# Mutating a minibinder against a putative Citrobacter endodeoxyribonuclease

The target is a putative endodeoxyribonuclease from Citrobacter sp. Ca226.

Target sequence: MTEDKRGATVYRVVPVPKPRQTQRDRWAKRPIVLRYRAYRDTIEALKIQIPDGGAWIIFIVPMPASWSGKKKERHDGKPHQQRPDLDNYLKGFLDAIRRIDDSRVWDIHPTKLWGHKGQIIIYRDKNK

Starting minibinder: NEKKKKEEKEEIDEILDFIKDLLEELIFLISEAPKNGSSKVIRKVIKNFLELIRELIKELIKAFEEEKKQ

The predicted pose of the binder on its target:
């Protein structure tokens, strides 16, 4: 786990978007449901939290195994501009941290990028 | 036909890569959790990961069975 002077923390956790509730194929959805449950429990076990404002949350989505090494080099650290949507990653993360009062969160800066390993990076303003 | 075989190989590789990523995540969690959490919570997470891996192995078996139908 790595920190910098701005209060950034790196968690080696693969980001998981919130599943869509309107899709109801239990057999097709079983691994998706279990993945989301494991994600929520991991976030809880690591006690990941954010302040009420100013958090920069970076979702590092692992690059597909099917990509060539050259394609991976070109995309490493670059914007993830495909499905799943950023708002679903944010919803999944906010559900997982299980705040007592989510209405107090007034400012969040979510980002999703490609990377070799799944990660969640949280920058917090140390001067607050 | 050839496209279908590539898709089946990609599915198997995707499942294997996902299992590998889950194991790496679990190793990270176990190495960090003694600093921050109780053993009861850690055991719960491990159980959930094992259940997920079991289901992914079932998906892997199905993927190999589909490959053999070629």
């Amino acid at each position: 786990m790595t920190e910098d002077k701005r209060g950034a923390t790196v968690y080696r956790v693969v980001p998981v978007p919130k599943p869509r509730q309107t899709q109801r194929d239990r057999w097709a959805k079983r691994p998706i449901v279990l993945r989301y449950r494991a994600y929520r429990d991991t976030i809880e076990a690591l006690k990941i939290q954010i302040p009420d404002g100013g958090a920069w949350i970076i979702f590092i989505v692992p690059m597909p195994a099917s990509w060539s090494g050259k394609k991976k080099e070109r995309h490493d650290g670059k914007p993830h501009q495909q499905r799943p949507d950023l708002d679903n990653y944010l919803k999944g993360f906010l559900d997982a941290i299980r705040r007592i009062d989510d209405s107090r969160v007034w400012d969040i800066h979510p980002t999703k990028l490609w990377g070799h390993k799944g990660q969640i990076i949280i920058y917090r303003d140390k001067n607050k | 036909n050839e496209k279908k075989k590539k898709e089946e190989k990609e599915e198997i590789d995707e499942i294997l890569d996902f299992i590998k990523d889950l194991l790496e995540e679990l190793i990270f969690l176990i190495s960090e959790a003694p600093k921050n959490g109780s053993s009861k919570v850690i055991r719960k997470v491990i159980k959930n990961f094992l259940e997920l891996i079991r289901e992914l192995i079932k998906e892997l078996i199905k993927a190999f069975e589909e490959e053999k139908k070629q």

Every structure and binding outcome described here was predicted by computation, and none was measured in an assay.

## The first helix and the target's Val14 loop

Trial 1 introduced D13W/E24Q/E25N into the binder's first helix. Asp13 had no steady contact, Glu24 formed a salt bridge with the target's Lys117, and Glu25 lay against target Val13 while hydrogen bonding to the backbone of Val14. The variant was predicted to bind better than the starting design and became the current lead.

Trp13 rested on the target's Ala65 and Ser66. Gln24 exchanged the salt bridge for contact with target Val14 and a hydrogen bond to the Gly118 backbone, while Asn25 kept the backbone bond and touched both valines. Neutral amides may suit this spot because they can bond to exposed backbone without placing charge beside nonpolar side chains, though no single mutation could be credited.

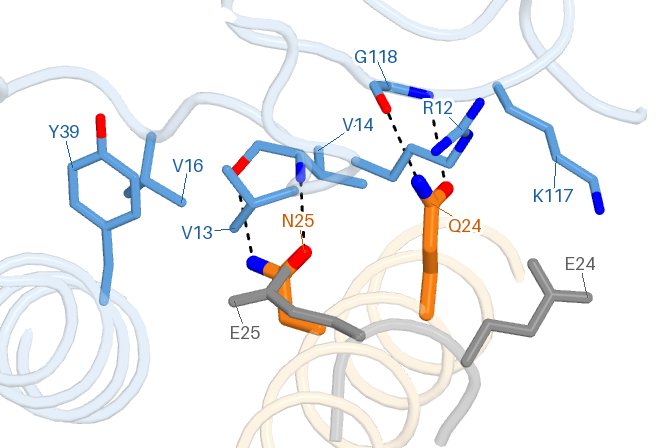
E25N and E24Q near the target's Val13, Val14, Lys117 and Gly118, with old side chains in gray, new ones in orange and target residues in blue. Each close-up shows one of several predicted models, with close polar atoms joined by dashes; the discussion ignores those that don't recur across predictions.

Trial 2 made E59L in the binder's second helix, where Glu59 had no lasting contact with the target. The design scored about level with the current lead, which stayed in place. Leu59 did reach the target's Trp27, but this nonpolar contact apparently added little.

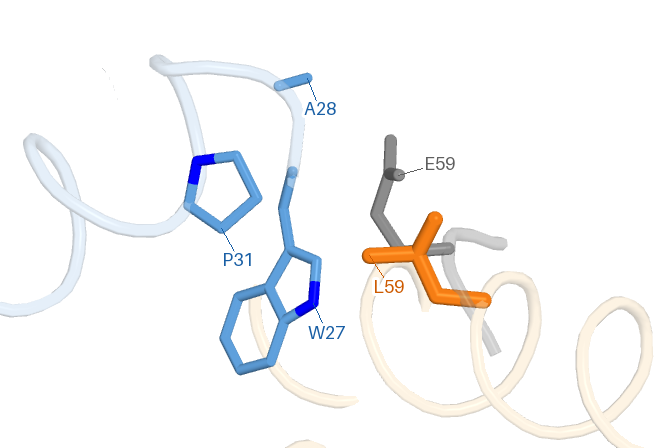
E59L with the target's Trp27, Ala28 and Pro31.

Trial 3 tested N25V, replacing the binder asparagine that touched target Val13 and Val14 and bonded to the Val14 backbone. The mutation was predicted to diminish binding greatly and was dropped. The binder could no longer be placed reliably on the target, so its new contacts were unknown. Valine has no side-chain group for hydrogen bonding, which suggested that the link to the backbone mattered.

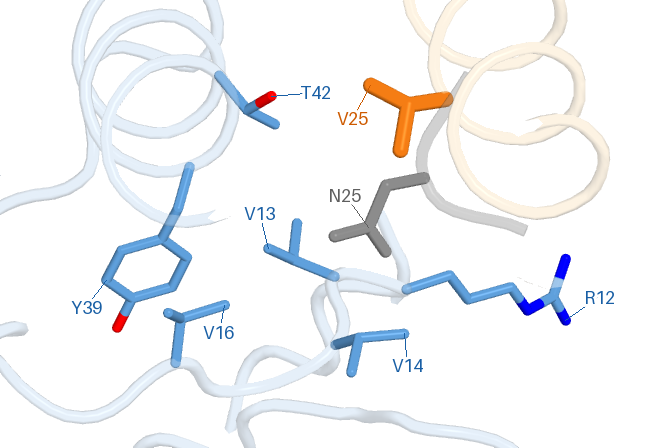
N25V with the target's Val13, Val14, Tyr39 and Thr42.

Trial 4 combined E7D/Q24I/F28Y. The binder's Glu7 only grazed target Arg26, Gln24 touched Val14 and bonded to the Gly118 backbone, and Phe28 sat among the target's Tyr11, Arg12, Val13, Thr42 and Leu46. This combination came out behind the current lead in the prediction and was not kept.

Asp7 made no steady contact, Ile24 retained Val14 but lost the hydrogen bond, and Tyr28 kept the phenylalanine's neighbors except Thr42. The missing bond was a plausible cause, but the three mutations were not separated.

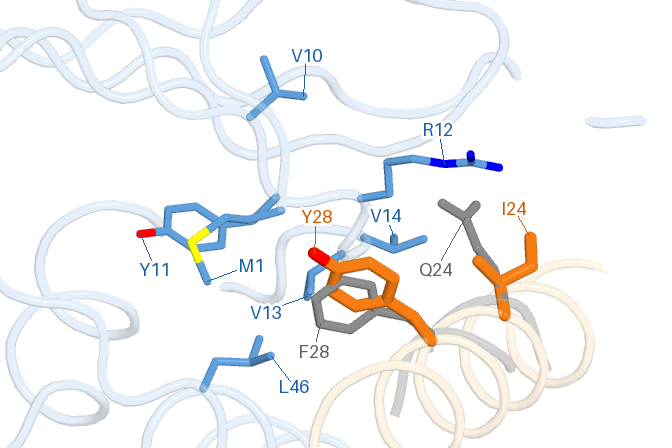
F28Y and Q24I with the target's Tyr11, Arg12, Val13, Val14 and Leu46.

Trial 5 paired F28Y/V41Q. The binder's Phe28 again started in the patch around target Tyr11 and Leu46, while Val41, on its second helix, had no steady partner in the current lead. The pair was predicted to boost binding, and both mutations were carried forward.

Tyr28 lay against the target's Tyr11, Arg12, Val13 and Leu46 and hydrogen bonded to the backbone of Met1. Gln41 met target Ala45, and binder Asn36 picked up target Lys47. Tyrosine preserves an aromatic ring while adding a polar tip, which may have helped. Since it appeared in both this trial and the previous one, however, its own contribution remained uncertain.

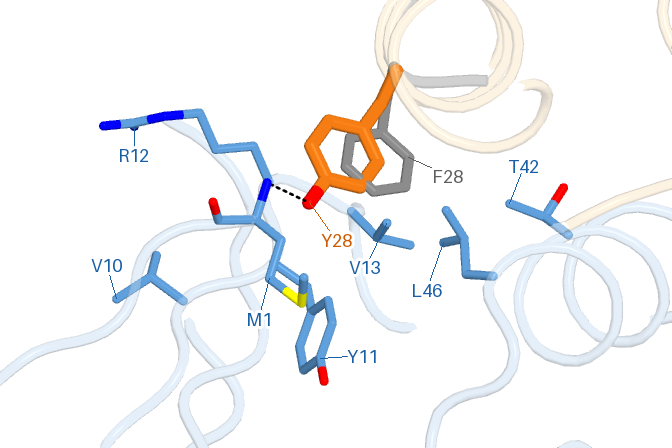
F28Y with the target's Met1, Tyr11, Arg12, Val13 and Leu46.

## The target helix around Pro31 and the nearby Arg12

Trial 6 applied F18E/D21M/L52F. The binder's Phe18 covered target Pro31, Ile32 and Arg35, Asp21 touched Val14, and Leu52 leaned on Pro31, Leu34 and Arg35. The resulting design was expected to be a much weaker binder, and the current lead was retained.

Glu18 formed a salt bridge with target Arg35 but left Pro31 and Ile32. Met21 touched the target's Val14 and Pro62, and Phe52 kept the leucine's partners. Farther away, binder Trp13 lost its contacts and Asp17 lost a bond to the target's Ala65 backbone. A salt bridge may have been a poor exchange for nonpolar cover, although any of the mutations could have contributed.

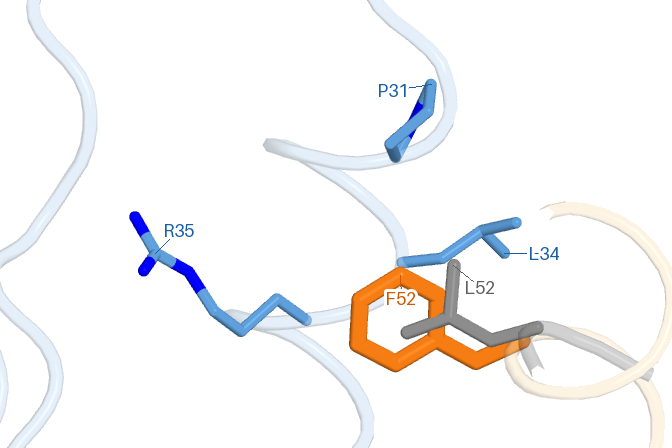
L52F with the target's Pro31, Leu34 and Arg35.

Trial 7 changed one residue, S31E, at a position on the binder's first helix that had no consistent contact. The variant scored above the current lead and took its place. Glu31 merely brushed the target's Arg12. Attraction between the opposite charges, or glutamate's greater preference for helices, might have helped, but so faint a contact did not establish a reason.

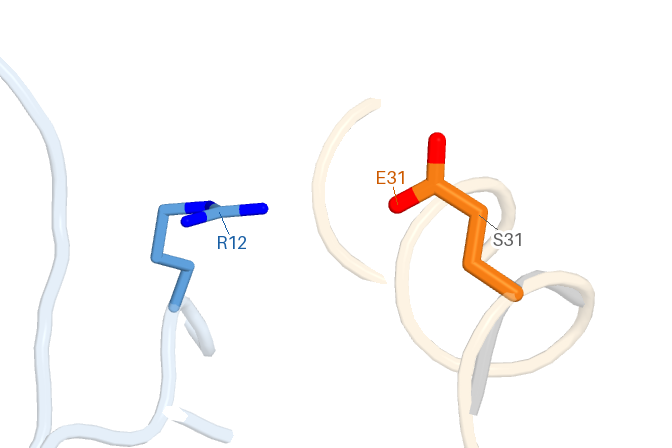
S31E beside the target's Arg12.

Trial 8 made F49H in the binder's second helix, where Phe49 rested on the target's Ala38. The mutant was predicted to bind worse and was set aside. His49 still touched Ala38 and added a hydrogen bond to target Thr42, yet the binder's Leu22, Leu29 and Ala33 lost their respective contacts with target Arg35, Thr42 and Ala45. The smaller, more polar ring may have supported the surrounding packing less well.

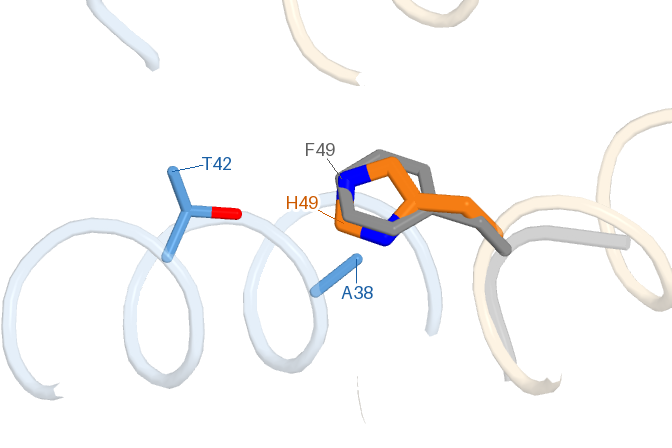
F49H with the target's Ala38 and Thr42.

Trial 9 tested I15W/Y28Q. The binder's Ile15 touched target Trp27, while Tyr28 bonded to the Met1 backbone and lay against Tyr11, Arg12, Val13 and Leu46. The pair came out far behind in the prediction, so neither mutation was adopted.

Trp15 met target Pro31 instead, and Gln28 touched only Thr42 and Leu46. Binder Gln24 also lost a bond to the target's Arg12 backbone, and Asn25 lost its contact with Val13. Removing the ring probably loosened the hold on this loop, though the bulky tryptophan could have shared the blame.

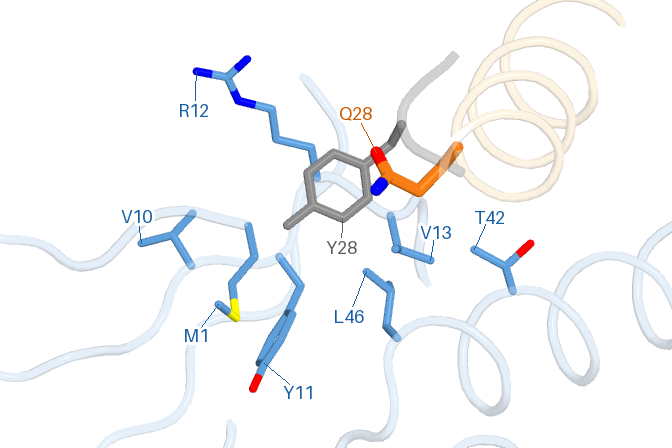
Y28Q with the target's Tyr11, Arg12, Val13, Thr42 and Leu46.

Trial 10 introduced L52D, replacing the binder leucine that lay on target Pro31, Leu34 and Arg35. It was predicted to diminish binding sharply and was discarded. Asp52 left those partners for a salt bridge with target Arg37, and binder Asp21 gained one with Arg35. Neither compensated, probably because a short, charged side chain cannot cover proline and leucine as a hydrophobic one does.

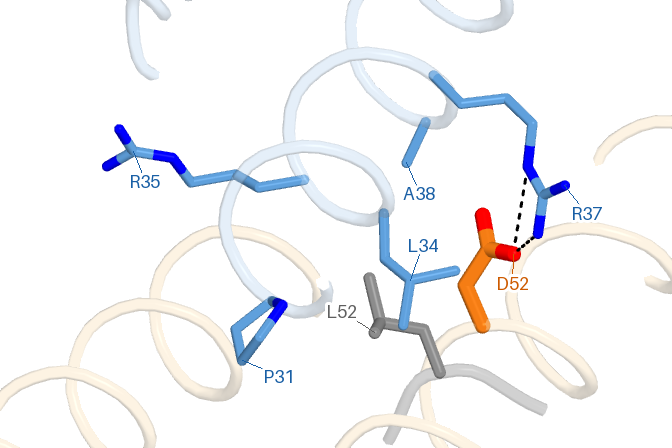
L52D with the target's Pro31, Leu34, Arg35 and Arg37.

## The outer surface of the second helix

Trial 11 made R54A at a binder position with no steady contact with the target. The design was expected to be a stronger binder and became the current lead. Ala54 made no steady contact either, so the interface did not explain the gain. Alanine favors helices, and removing a positive charge might suit an arginine-rich target surface, but both ideas were conjecture.

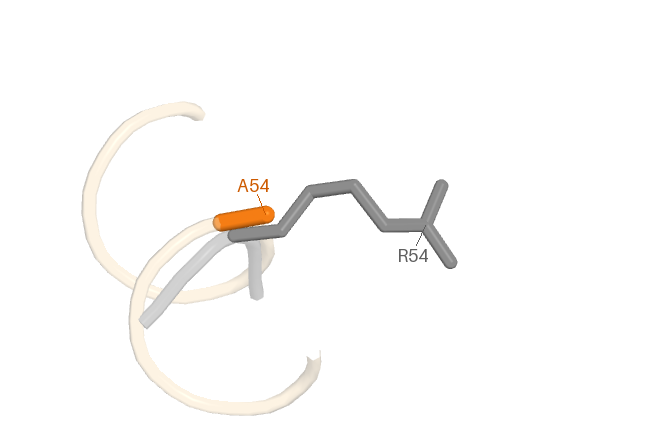
R54A, with no target residue near enough to be drawn.

## The Val14 loop and the length of the target helix

Trial 12 tried N25L on the binder residue that touched target Val13 and Val14 and bonded to the Val14 backbone. The variant scored far below the current lead and was rejected.

The binder shifted, leaving Leu25 against target Thr42 and pulling Trp13 away from the target's Ala65 and Ser66. Glutamate and asparagine had both made the backbone bond, whereas valine and leucine could not. Position 25 therefore seemed to fix the binder's placement through a polar side chain.

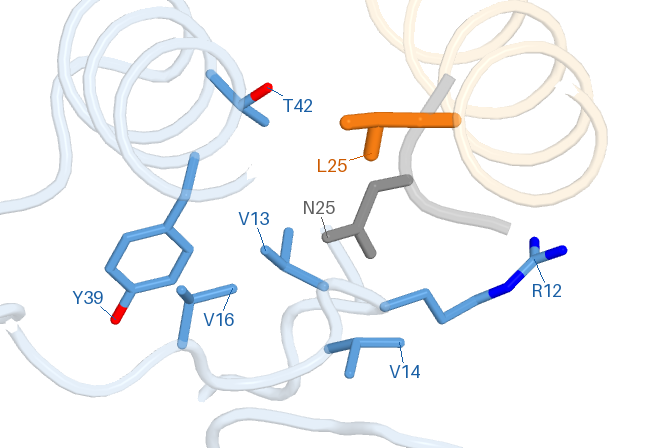
N25L with the target's Val13, Val14, Tyr39 and Thr42.

Trial 13 combined E32Q/L52D/E59L. The binder's Glu32 made only glancing contact with target Leu46, Leu52 covered Pro31, Leu34 and Arg35, and Glu59 had no regular partner. The design was predicted to bind much worse, leaving the current lead unchanged.

The binder moved on the target. Gln32 touched target Met1 and Leu46, and Leu59 reached Trp27 and Pro31, but Asp52 only skimmed Leu34, Arg37 and Ala38. L52D was the likeliest cause, since on earlier leads it had produced a large loss by itself while E59L had been neutral.

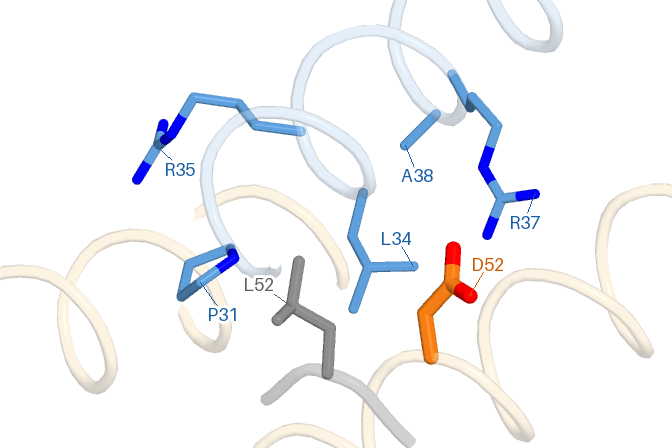
L52D with the target's Pro31, Leu34, Arg37 and Ala38.

Trial 14 joined E32Q/F49H, altering the binder glutamate that grazed target Leu46 and the phenylalanine that rested on Ala38. The pair came out behind in the prediction and was not carried forward.

Gln32 touched target Leu46 and bonded to the Met1 backbone, while His49 kept Ala38 and bonded to Thr42. As in trial 8, binder Leu22 and Ala33 lost their contacts, which pointed to the histidine as the likely source of the loss.

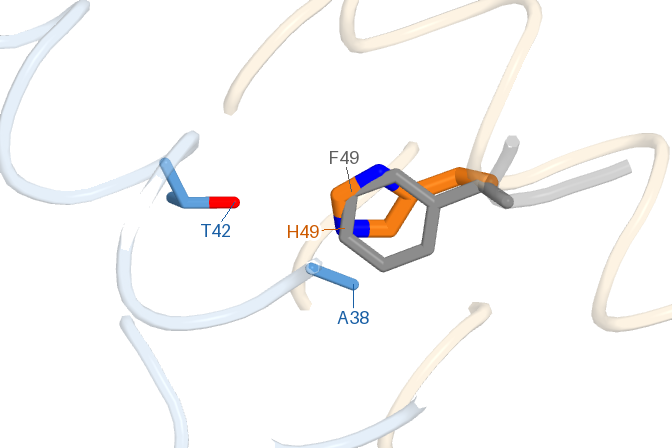
F49H, made together with E32Q, beside the target's Ala38 and Thr42.

Trial 15 applied F49H alone to the current lead, again replacing the binder ring on target Ala38. It was expected to be a weaker binder and was dropped. His49 kept that contact and bonded to target Thr42, and binder Leu22 and Ala33 once more came away from target Arg35 and Ala45. The loss thus did not require E32Q, and the extra hydrogen bond appeared unable to make up for the lost packing.

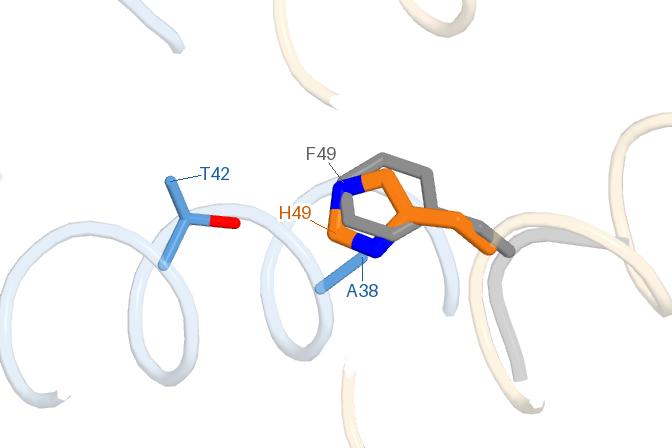
F49H on its own beside the target's Ala38 and Thr42.

Trial 16 made E55Y, removing a salt bridge between the binder's second helix and target Arg30. The variant was predicted to bind about as well as the current lead, which was kept. Tyr55 lay against target Pro31 instead. The two interactions may have been of similar value, or neither may have mattered much.

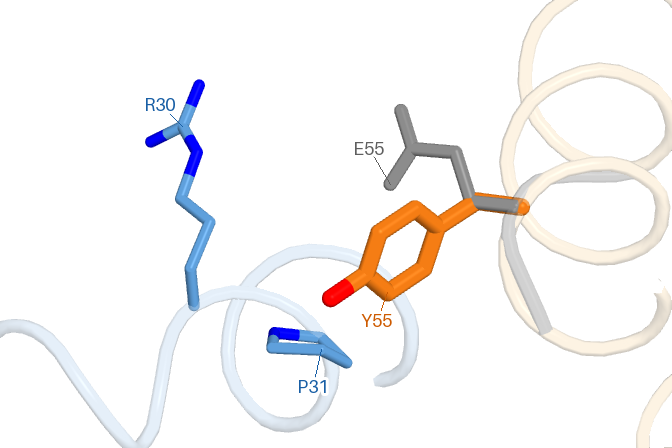
E55Y with the target's Arg30 and Pro31.

Trial 17 tested L29W, where the binder's leucine sat against target Thr42. The mutation was predicted to diminish binding substantially and was not adopted. Trp29 touched the target's Thr42 and Ala45, but binder Leu22 and Ala33 lost their contacts and Gln24 lost its bond to the target's Arg12 backbone. The large ring probably crowded the site and disturbed its neighbors.

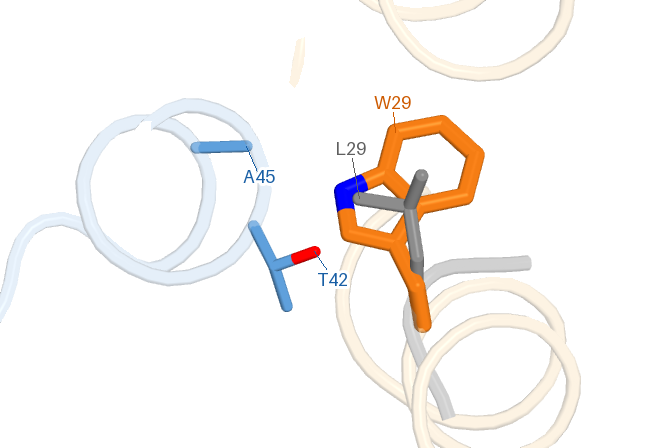
L29W with the target's Thr42 and Ala45.

## The whole interface

The best design was the lead from trial 11, carrying D13W/E24Q/E25N/F28Y/S31E/V41Q/R54A. It was predicted to bind far better than the starting design, and its interface was modelled with confidence.

Final sequence: NEKKKKEEKEEIWEILDFIKDLLQNLIYLIEEAPKNGSSKQIRKVIKNFLELIAELIKELIKAFEEEKKQ

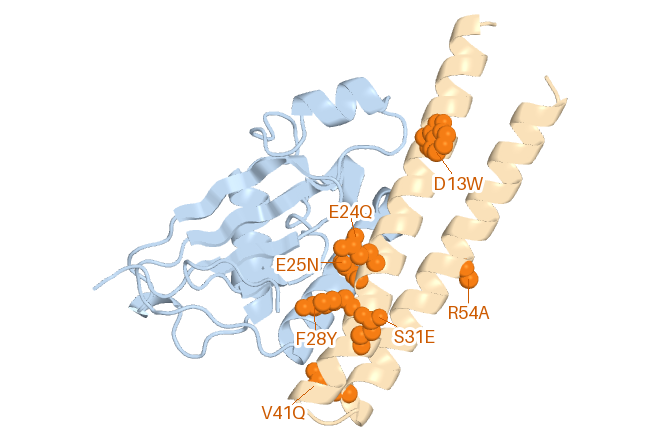
The final complex, with the target in pale blue, the binder in pale orange and side chains that differ from the start as orange spheres.

Along the target's Arg12 to Val14 loop, the predictions favored polar side chains able to bond to backbone. The clearest case was binder Asn25, bonded to target Val14, with Gln24 beside it reaching the Arg12 and Gly118 backbones. They also favored an aromatic ring at binder position 28, against target Tyr11, Arg12, Val13 and Leu46, although Tyr28's bond to Met1 did not persist in the final model. Binder Trp13 and Asp17 extended the interface to the target's Ala65 loop.

Along the target helix, the predictions favored well-fitted nonpolar side chains: binder Leu52 on Pro31, Leu34 and Arg35, Phe49 on Ala38, Leu29 on Thr42 and, with less direct evidence, Phe18 on Pro31 and Ile32. The binder's Glu31 and Ala54 were favored despite little or no contact, while positions 55 and 59 tolerated the replacements tried.

The changes to avoid were aliphatic residues at binder position 25, aspartate at 52, histidine at 49 and tryptophan at 29. In these predictions, a new salt bridge or hydrogen bond did not make up for lost nonpolar packing on the target helix.